# Substitutions in a minibinder against the arsenic resistance operon repressor

The site on the arsenic resistance operon repressor posed a problem of mixed chemistry. Its helices and loops set leucine, isoleucine, phenylalanine and proline among asparagines and threonines, so a binder had to cover nonpolar surface while leaving the neighbouring polar groups with hydrogen-bond partners.

Target sequence: MKTMQIFEPAMCCPTGLCGVGLDTELLRISAVVETLKKHGVLVERFNLNNAPTEFITHQTINDFINDKGPEGLPVIVLDDEIVLSGRYPANEELAEWLELPAELLKMPEESGSADCCCGSGRCF

Starting minibinder, 72 residues: DPHIPLKPGDRPMFISPRGERNYMVFRNEITGEWTVYRWDKKKDEFTEISVDSPEAQSVIEEMYRVLAARNN

Backbone model:
Amino acid sequence: MKTMQIFEPAMCCPTGLCGVGLDTELLRISAVVETLKKHGVLVERFNLNNAPTEFITHQTINDFINDKGPEGLPVIVLDDEIVLSGRYPANEELAEWLELPAELLKMPEESGSADCCCGSGRCF
Amino acid sequence: DPHIPLKPGDRPMFISPRGERNYMVFRNEITGEWTVYRWDKKKDEFTEISVDSPEAQSVIEEMYRVLAARNN
Repeated sequence: MKTMQIFEPAMCCPTGLCGVGLDTELLRISAVVETLKKHGVLVERFNLNNAPTEFITHQTINDFINDKGPEGLPVIVLDDEIVLSGRYPANEELAEWLELPAELLKMPEESGSADCCCGSGRCF
Repeated sequence: DPHIPLKPGDRPMFISPRGERNYMVFRNEITGEWTVYRWDKKKDEFTEISVDSPEAQSVIEEMYRVLAARNN
């Protein structure tokens, strides 16, 4: 079973609805991650707000961020190997890496409402 | 897991594991402010340390050395 870890920058929610404007990339990745989980893929998302220790203790991630800086986030790790940095993967890339049919990951444009909650006072 | 109370705009500039202690350095891209956190593994909590303190300055100095090497 393949294991995917996504190391993400600080955010108030995984959908990105708490920043300036709509972040459709985070909405897409949130939806596709849920689809992956439903198909038995172990996917973990770590952001600096709720999982800072994962960034410290994961030697590969620690070294990568110190080498590339914050612009290197998000970082996608598949079975302990960094496969992408600096952007989220396209659904087609995920299908290829995880050896899944591409049509499995072609989602409707948007299927649910956002449920983001931020405590910083920057949420709209 | 322990939590860091990051503000909107905080970007991770450096993550410095230092033996018994580990540090994270952030810069807020909106305000330009720097914050330094120390992870106390024993207590499993993060403590903000003053950027003017010798401890934080040592971490920031290390960060600049790493950044200089990255550009060379």

All structures and binding effects described here were computed, and none was measured. Each candidate was built from and compared with the template, meaning the best design up to that point.

## I15D

I15D was predicted to diminish binding severely. In the binder's first strand, Ile15 had nestled among target Phe55, Ile56, Asn62 and Ile65, with a backbone hydrogen bond to Asn66. The aspartate candidate could not be placed reliably, probably because a carboxylate is costly to desolvate in such nonpolar surroundings.

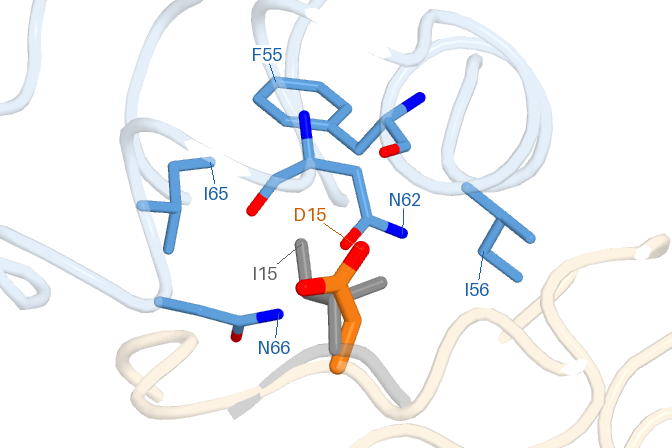
I15D laid onto the earlier pose, with the old side chain gray, the new one orange, and target Phe55, Ile56, Asn62, Ile65 and Asn66 blue. Each close-up shows one of several predicted models, with close polar atoms joined by dashes; some don't hold up in repeat predictions, and the text doesn't count them.

## I4L

With I4L, predicted affinity rose, and this candidate became the template. In the binder's N-terminal loop, leucine kept isoleucine's contact with target Pro52 and added a backbone-to-backbone hydrogen bond with target Asn49, while binder His3 moved from that asparagine to target Asn50. Shifting the branch away from the beta carbon may have let the main chain approach more favorably.

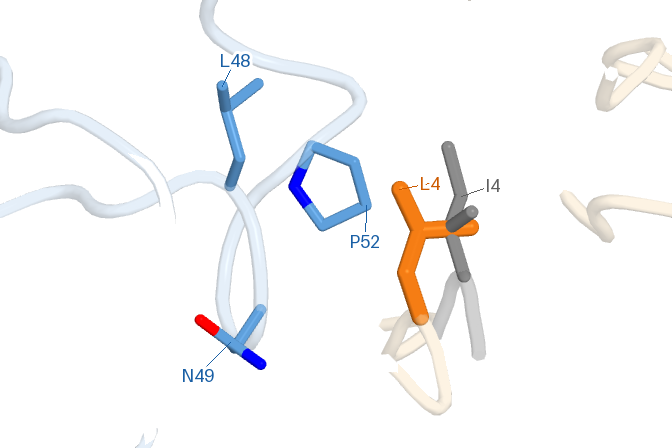
I4L beside target Leu48, Asn49 and Pro52.

## F26Y and E29Q

Together, F26Y and E29Q gave far lower predicted affinity. Binder Phe26, in the second strand, had rested against target Leu48, whereas binder Glu29 lay in a loop without lasting target contact. No dependable pose emerged. A hydroxyl may have been unwelcome beside leucine, but neither substitution was tested alone.

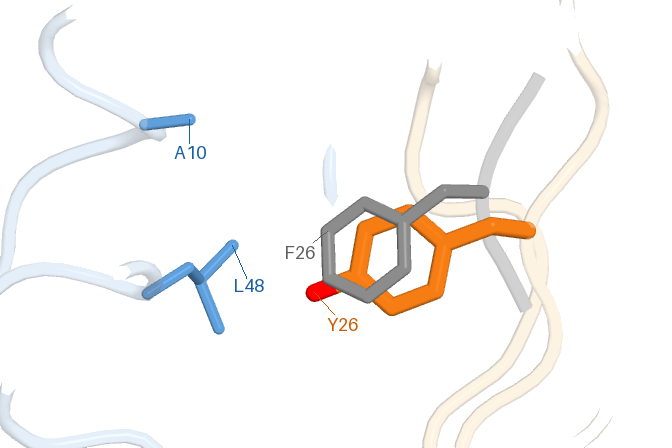
F26Y with target Ala10 and Leu48.

## D1W

The modelled interface deteriorated badly with D1W. The binder's N-terminal aspartate had hydrogen-bonded to target Thr53, and the tryptophan candidate found no convincing placement. A bulky indole cannot accept hydrogen bonds as a carboxylate does, although that hardly explains so large an effect.

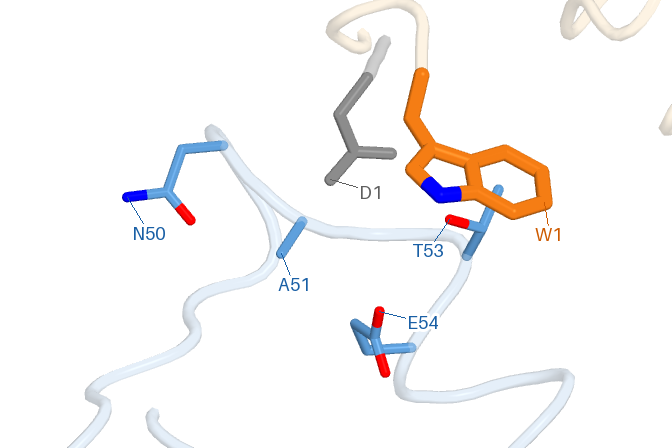
D1W near target Asn50, Ala51, Thr53 and Glu54.

## P17Y

P17Y left predicted affinity essentially unchanged and was not retained. Pro17, in the binder's first strand, had touched target Asn66; tyrosine reached target Ile56 and Thr57 instead. Binder Arg11 gained a salt bridge to target Glu71, but binder Ser16 and Arg18 lost hydrogen bonds, so gains and losses apparently cancelled.

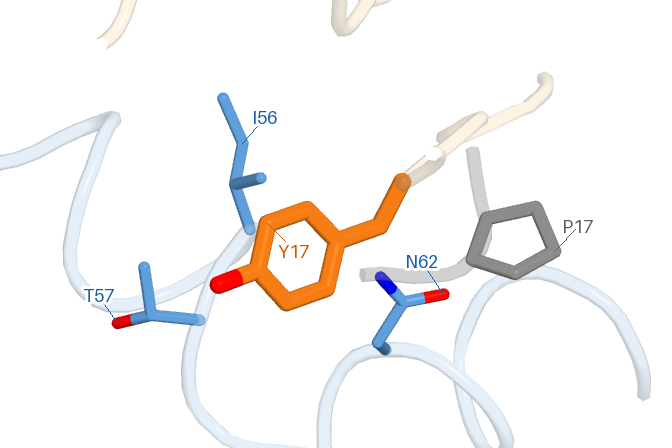
P17Y with target Ile56, Thr57 and Asn62, the old binder laid onto the new pose.

## N22A

N22A was predicted to boost binding and was carried forward. Both asparagine and alanine at this second-strand position met target Ile56, but a methyl group plausibly suited that hydrocarbon neighbour better than an amide. Nearby contacts also rearranged: binder Arg11 and Met13 engaged target Pro70, and binder Phe14 replaced Pro17 against target Asn66.

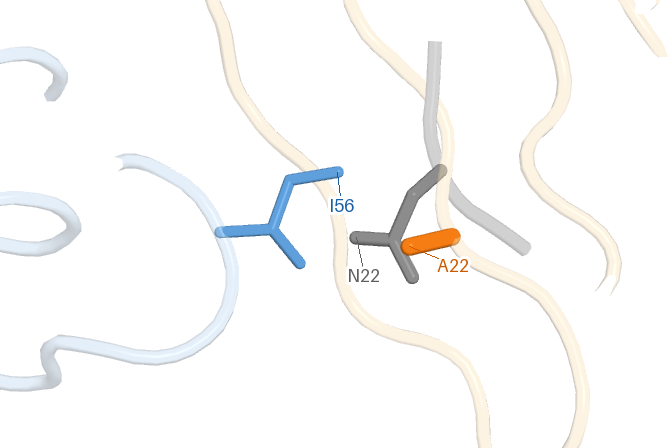
N22A next to target Ile56.

## G9A and L67F

The modelled interface improved with G9A and L67F, and both entered the template. Binder loop position 9 made no persistent target contact before or after, and Phe67, in the binder's helix, only grazed target Asn66, where leucine had made no steady contact. Elsewhere, binder Pro8 reached target Met11, the binder's Leu6 backbone hydrogen-bonded to target Asn49, and binder Arg11 bonded to the backbone of target Pro70. The benefit may therefore have been indirect, and it could not be assigned to either substitution.

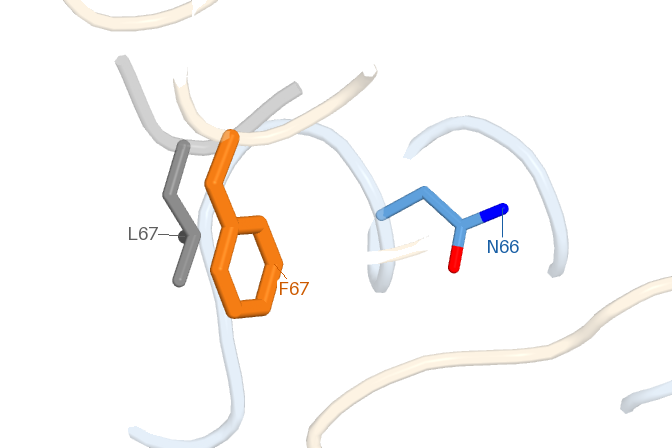
L67F with target Asn66.

## P17F

Predicted affinity fell steeply with P17F. Binder Pro17 had lain against target Asn62 in this template. Phenylalanine went to target Ile56, which lost its contact with binder Ile15, suggesting competition for that surface. Tyrosine had been tolerated on an earlier template, so ring size alone was no explanation; the hydroxyl or the changed background may have mattered.

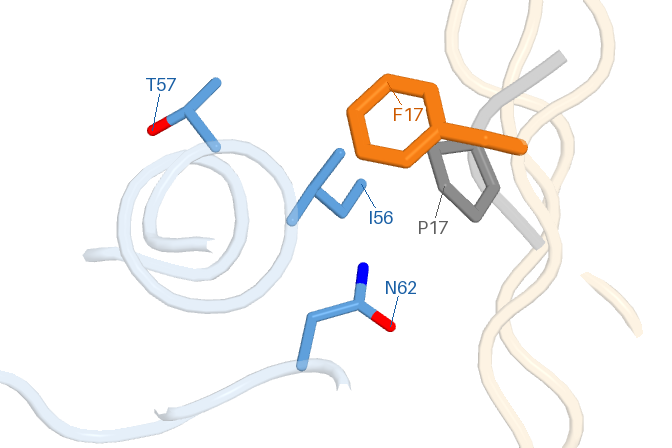
P17F beside target Ile56, Thr57 and Asn62.

## R11Y

For R11Y, predicted affinity was far lower. Arg11, in the binder's first strand, had leaned on target Pro70 and hydrogen-bonded to its backbone. The tyrosine candidate had no trustworthy pose, perhaps because a rigid ring could not mimic a flexible chain tipped with hydrogen-bond donors.

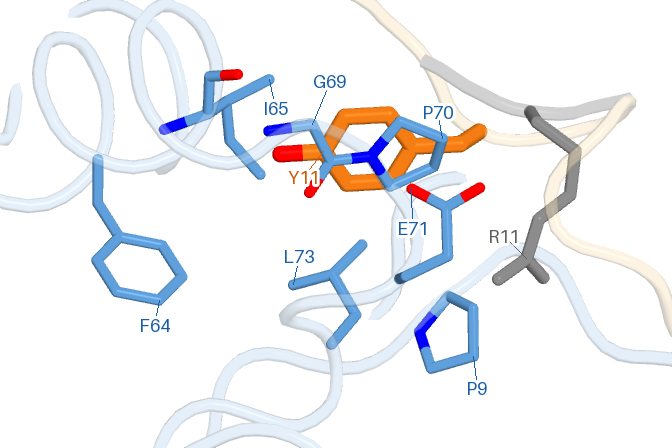
R11Y laid onto the earlier pose, among target residues including Gly69, Pro70, Glu71 and Leu73.

## L4I and F14I

Combining L4I with F14I was predicted to diminish binding greatly. Binder Leu4 had engaged target Asn49 and Pro52, and first-strand Phe14 had covered target Asn66. Neither isoleucine held a steady contact, and the binder shifted. The result agreed with the earlier preference for leucine at position 4, but the share due to F14I remained unknown.

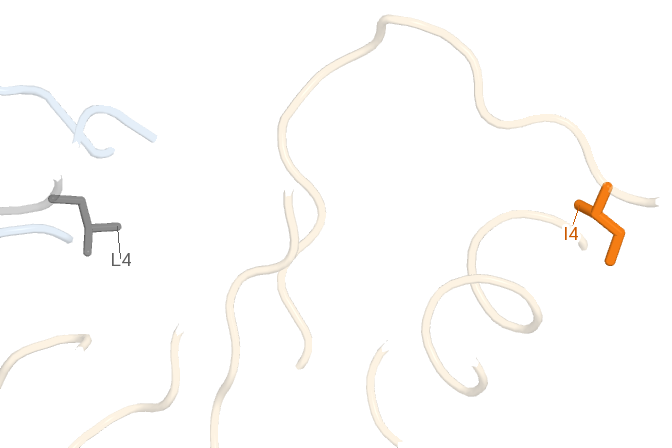
L4I, with the old binder laid onto the new pose and no target residue close enough to draw.

## P8F

P8F made the modelled interface deteriorate sharply. Binder Pro8 had met target Met11, whereas phenylalanine found no stable partner. The pose moved, and binder Pro2, His3 and Leu4 all lost interactions, suggesting that proline's restricted backbone had helped organize the N-terminal loop.

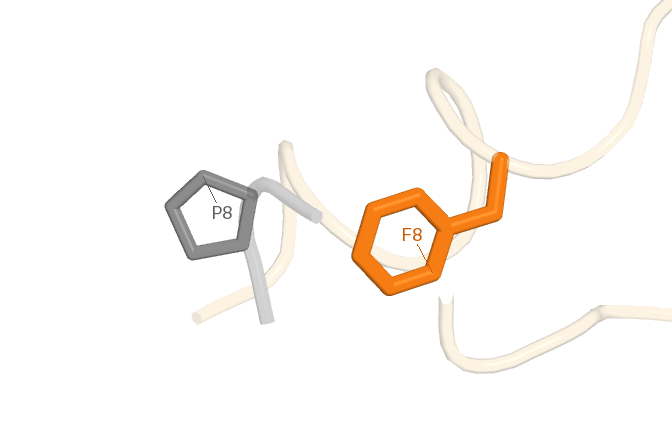
P8F, with the old binder laid onto the new pose and no target residue within drawing range.

## I15S

Predicted affinity was lower with I15S. Serine preserved the backbone hydrogen bond to target Asn66 and bonded to target Asn62, but gave up isoleucine's nonpolar contacts with target Phe55, Ile56 and Ile65. The new bond apparently could not repay that loss, although a neutral hydroxyl was less damaging than aspartate had been.

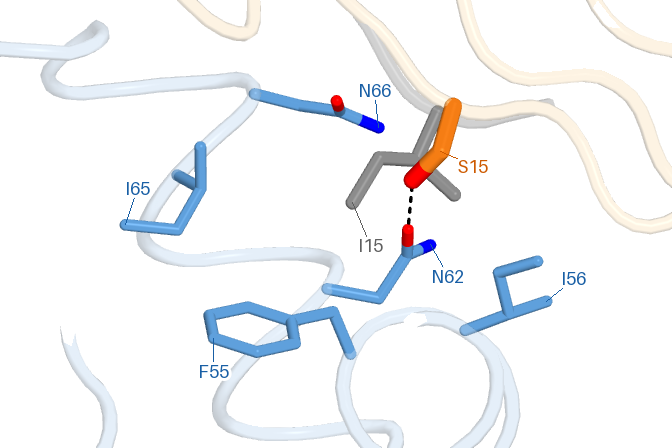
I15S with target Phe55, Ile56, Asn62, Ile65 and Asn66.

## P2S

With P2S, predicted affinity held about level, and the template kept proline. Binder Pro2 had sat against target Thr53, while serine only brushed the target stretch from Asn50 to Thr53. A small polar residue seemed acceptable near the chain end.

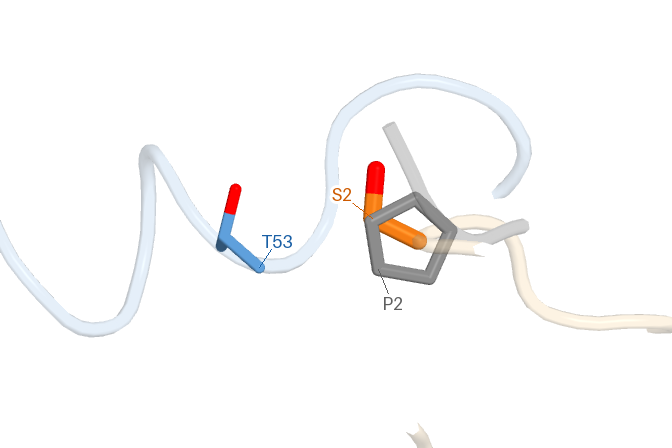
P2S next to target Thr53.

## W39Y

W39Y made no appreciable difference to the modelled interface and was not adopted. Trp39, in the binder's third strand, had spanned target Thr53, Ile56 and Thr57. Tyrosine lost only the Thr57 contact, so a smaller aromatic ring appeared sufficient.

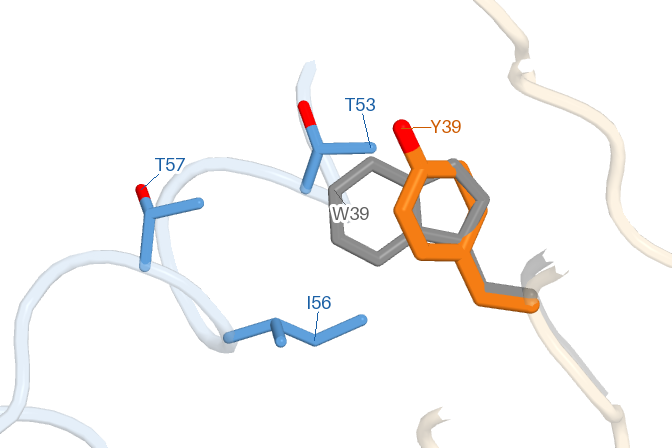
W39Y against target Thr53, Ile56 and Thr57.

## P2L

Predicted affinity fell with P2L. Leucine exchanged proline's contact with target Thr53 for glancing ones along target Asn49 to Thr53. Serine had made similarly faint contacts without penalty, so the contacts did not explain the difference; a larger hydrophobic group left poorly buried was one possibility.

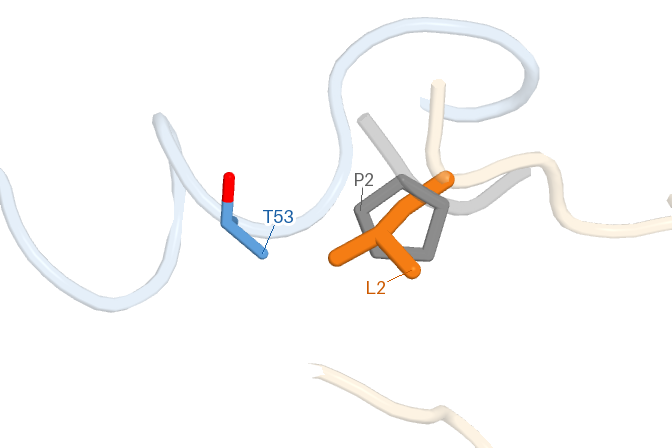
P2L next to target Thr53.

## M24Y and F26V

M24Y with F26V gave much lower predicted affinity. In the binder's second strand, Met24 had contacted target Ile56 and Phe26 target Leu48. Tyrosine now took over Leu48, valine made no lasting contact, and the displaced binder lost the backbone bond between its Leu4 and target Asn49. Redistributing bulk along the strand probably spoiled the fit, though either substitution could have been responsible.

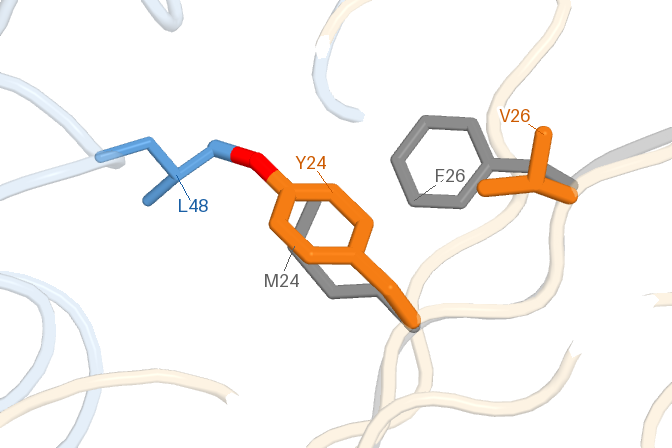
M24Y and F26V with target Leu48, the old binder laid onto the new pose.

## K7I

K7I was predicted to diminish binding drastically. Lys7, in the binder's N-terminal loop, had only skimmed target Ala10, yet the candidate yielded no reliable complex. So faint a contact could not account for this; a hydrophobic, beta-branched residue may have altered the loop's conformation.

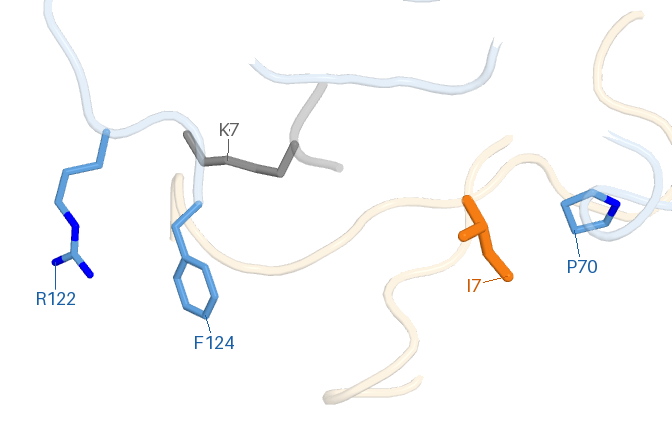
K7I laid onto the earlier pose, with target Pro70, Arg122 and Phe124.

## The design with I4L, G9A, N22A and L67F

The best design overall carried I4L, G9A, N22A and L67F. Its predicted affinity was far higher than that of the starting minibinder, and its interface was modelled with confidence.

Final sequence: DPHLPLKPADRPMFISPRGERAYMVFRNEITGEWTVYRWDKKKDEFTEISVDSPEAQSVIEEMYRVFAARNN

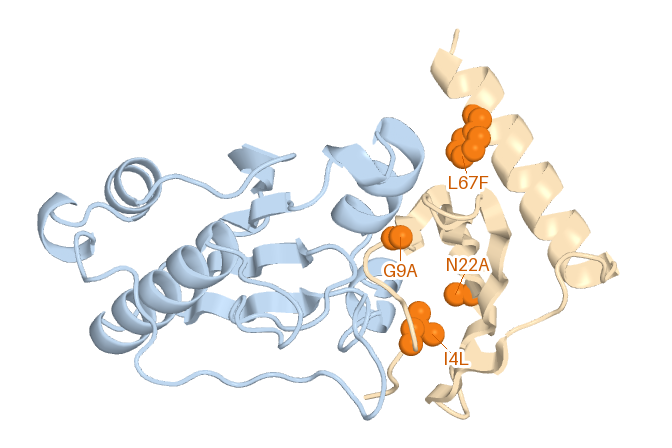
The whole final complex, with the target pale blue, the binder pale orange, and side chains that differ from the start as orange spheres.

The predictions favored a nonpolar sheet face over target Ile56 and its neighbours. This meant hydrophobic isoleucine at binder position 15, alanine over asparagine at 22, and tryptophan or tyrosine at 39. Binder Met24 and Phe46 completed that patch, while binder Leu6, Pro12 and Phe26 covered target Leu48, although these positions were never varied individually.

Around this face, the models favored hydrogen bonds involving main-chain atoms: binder Leu4 and Leu6 with target Asn49, binder Ile15 with target Asn66, and binder Arg11 and Arg70 with the target backbone at Pro70 and at Asn66 and Asp67, respectively. Binder position 2 accepted proline or serine, with leucine less favorable.

On the binder, the predictions argued against polarity, and especially negative charge, at position 15, and against tryptophan at 1, phenylalanine at 8 or 17, tyrosine at 11 and isoleucine at 4 or 7. Added hydrophobic bulk was no general route to higher predicted affinity, particularly in the N-terminal loop, where even a residue that scarcely met the target was sensitive to substitution.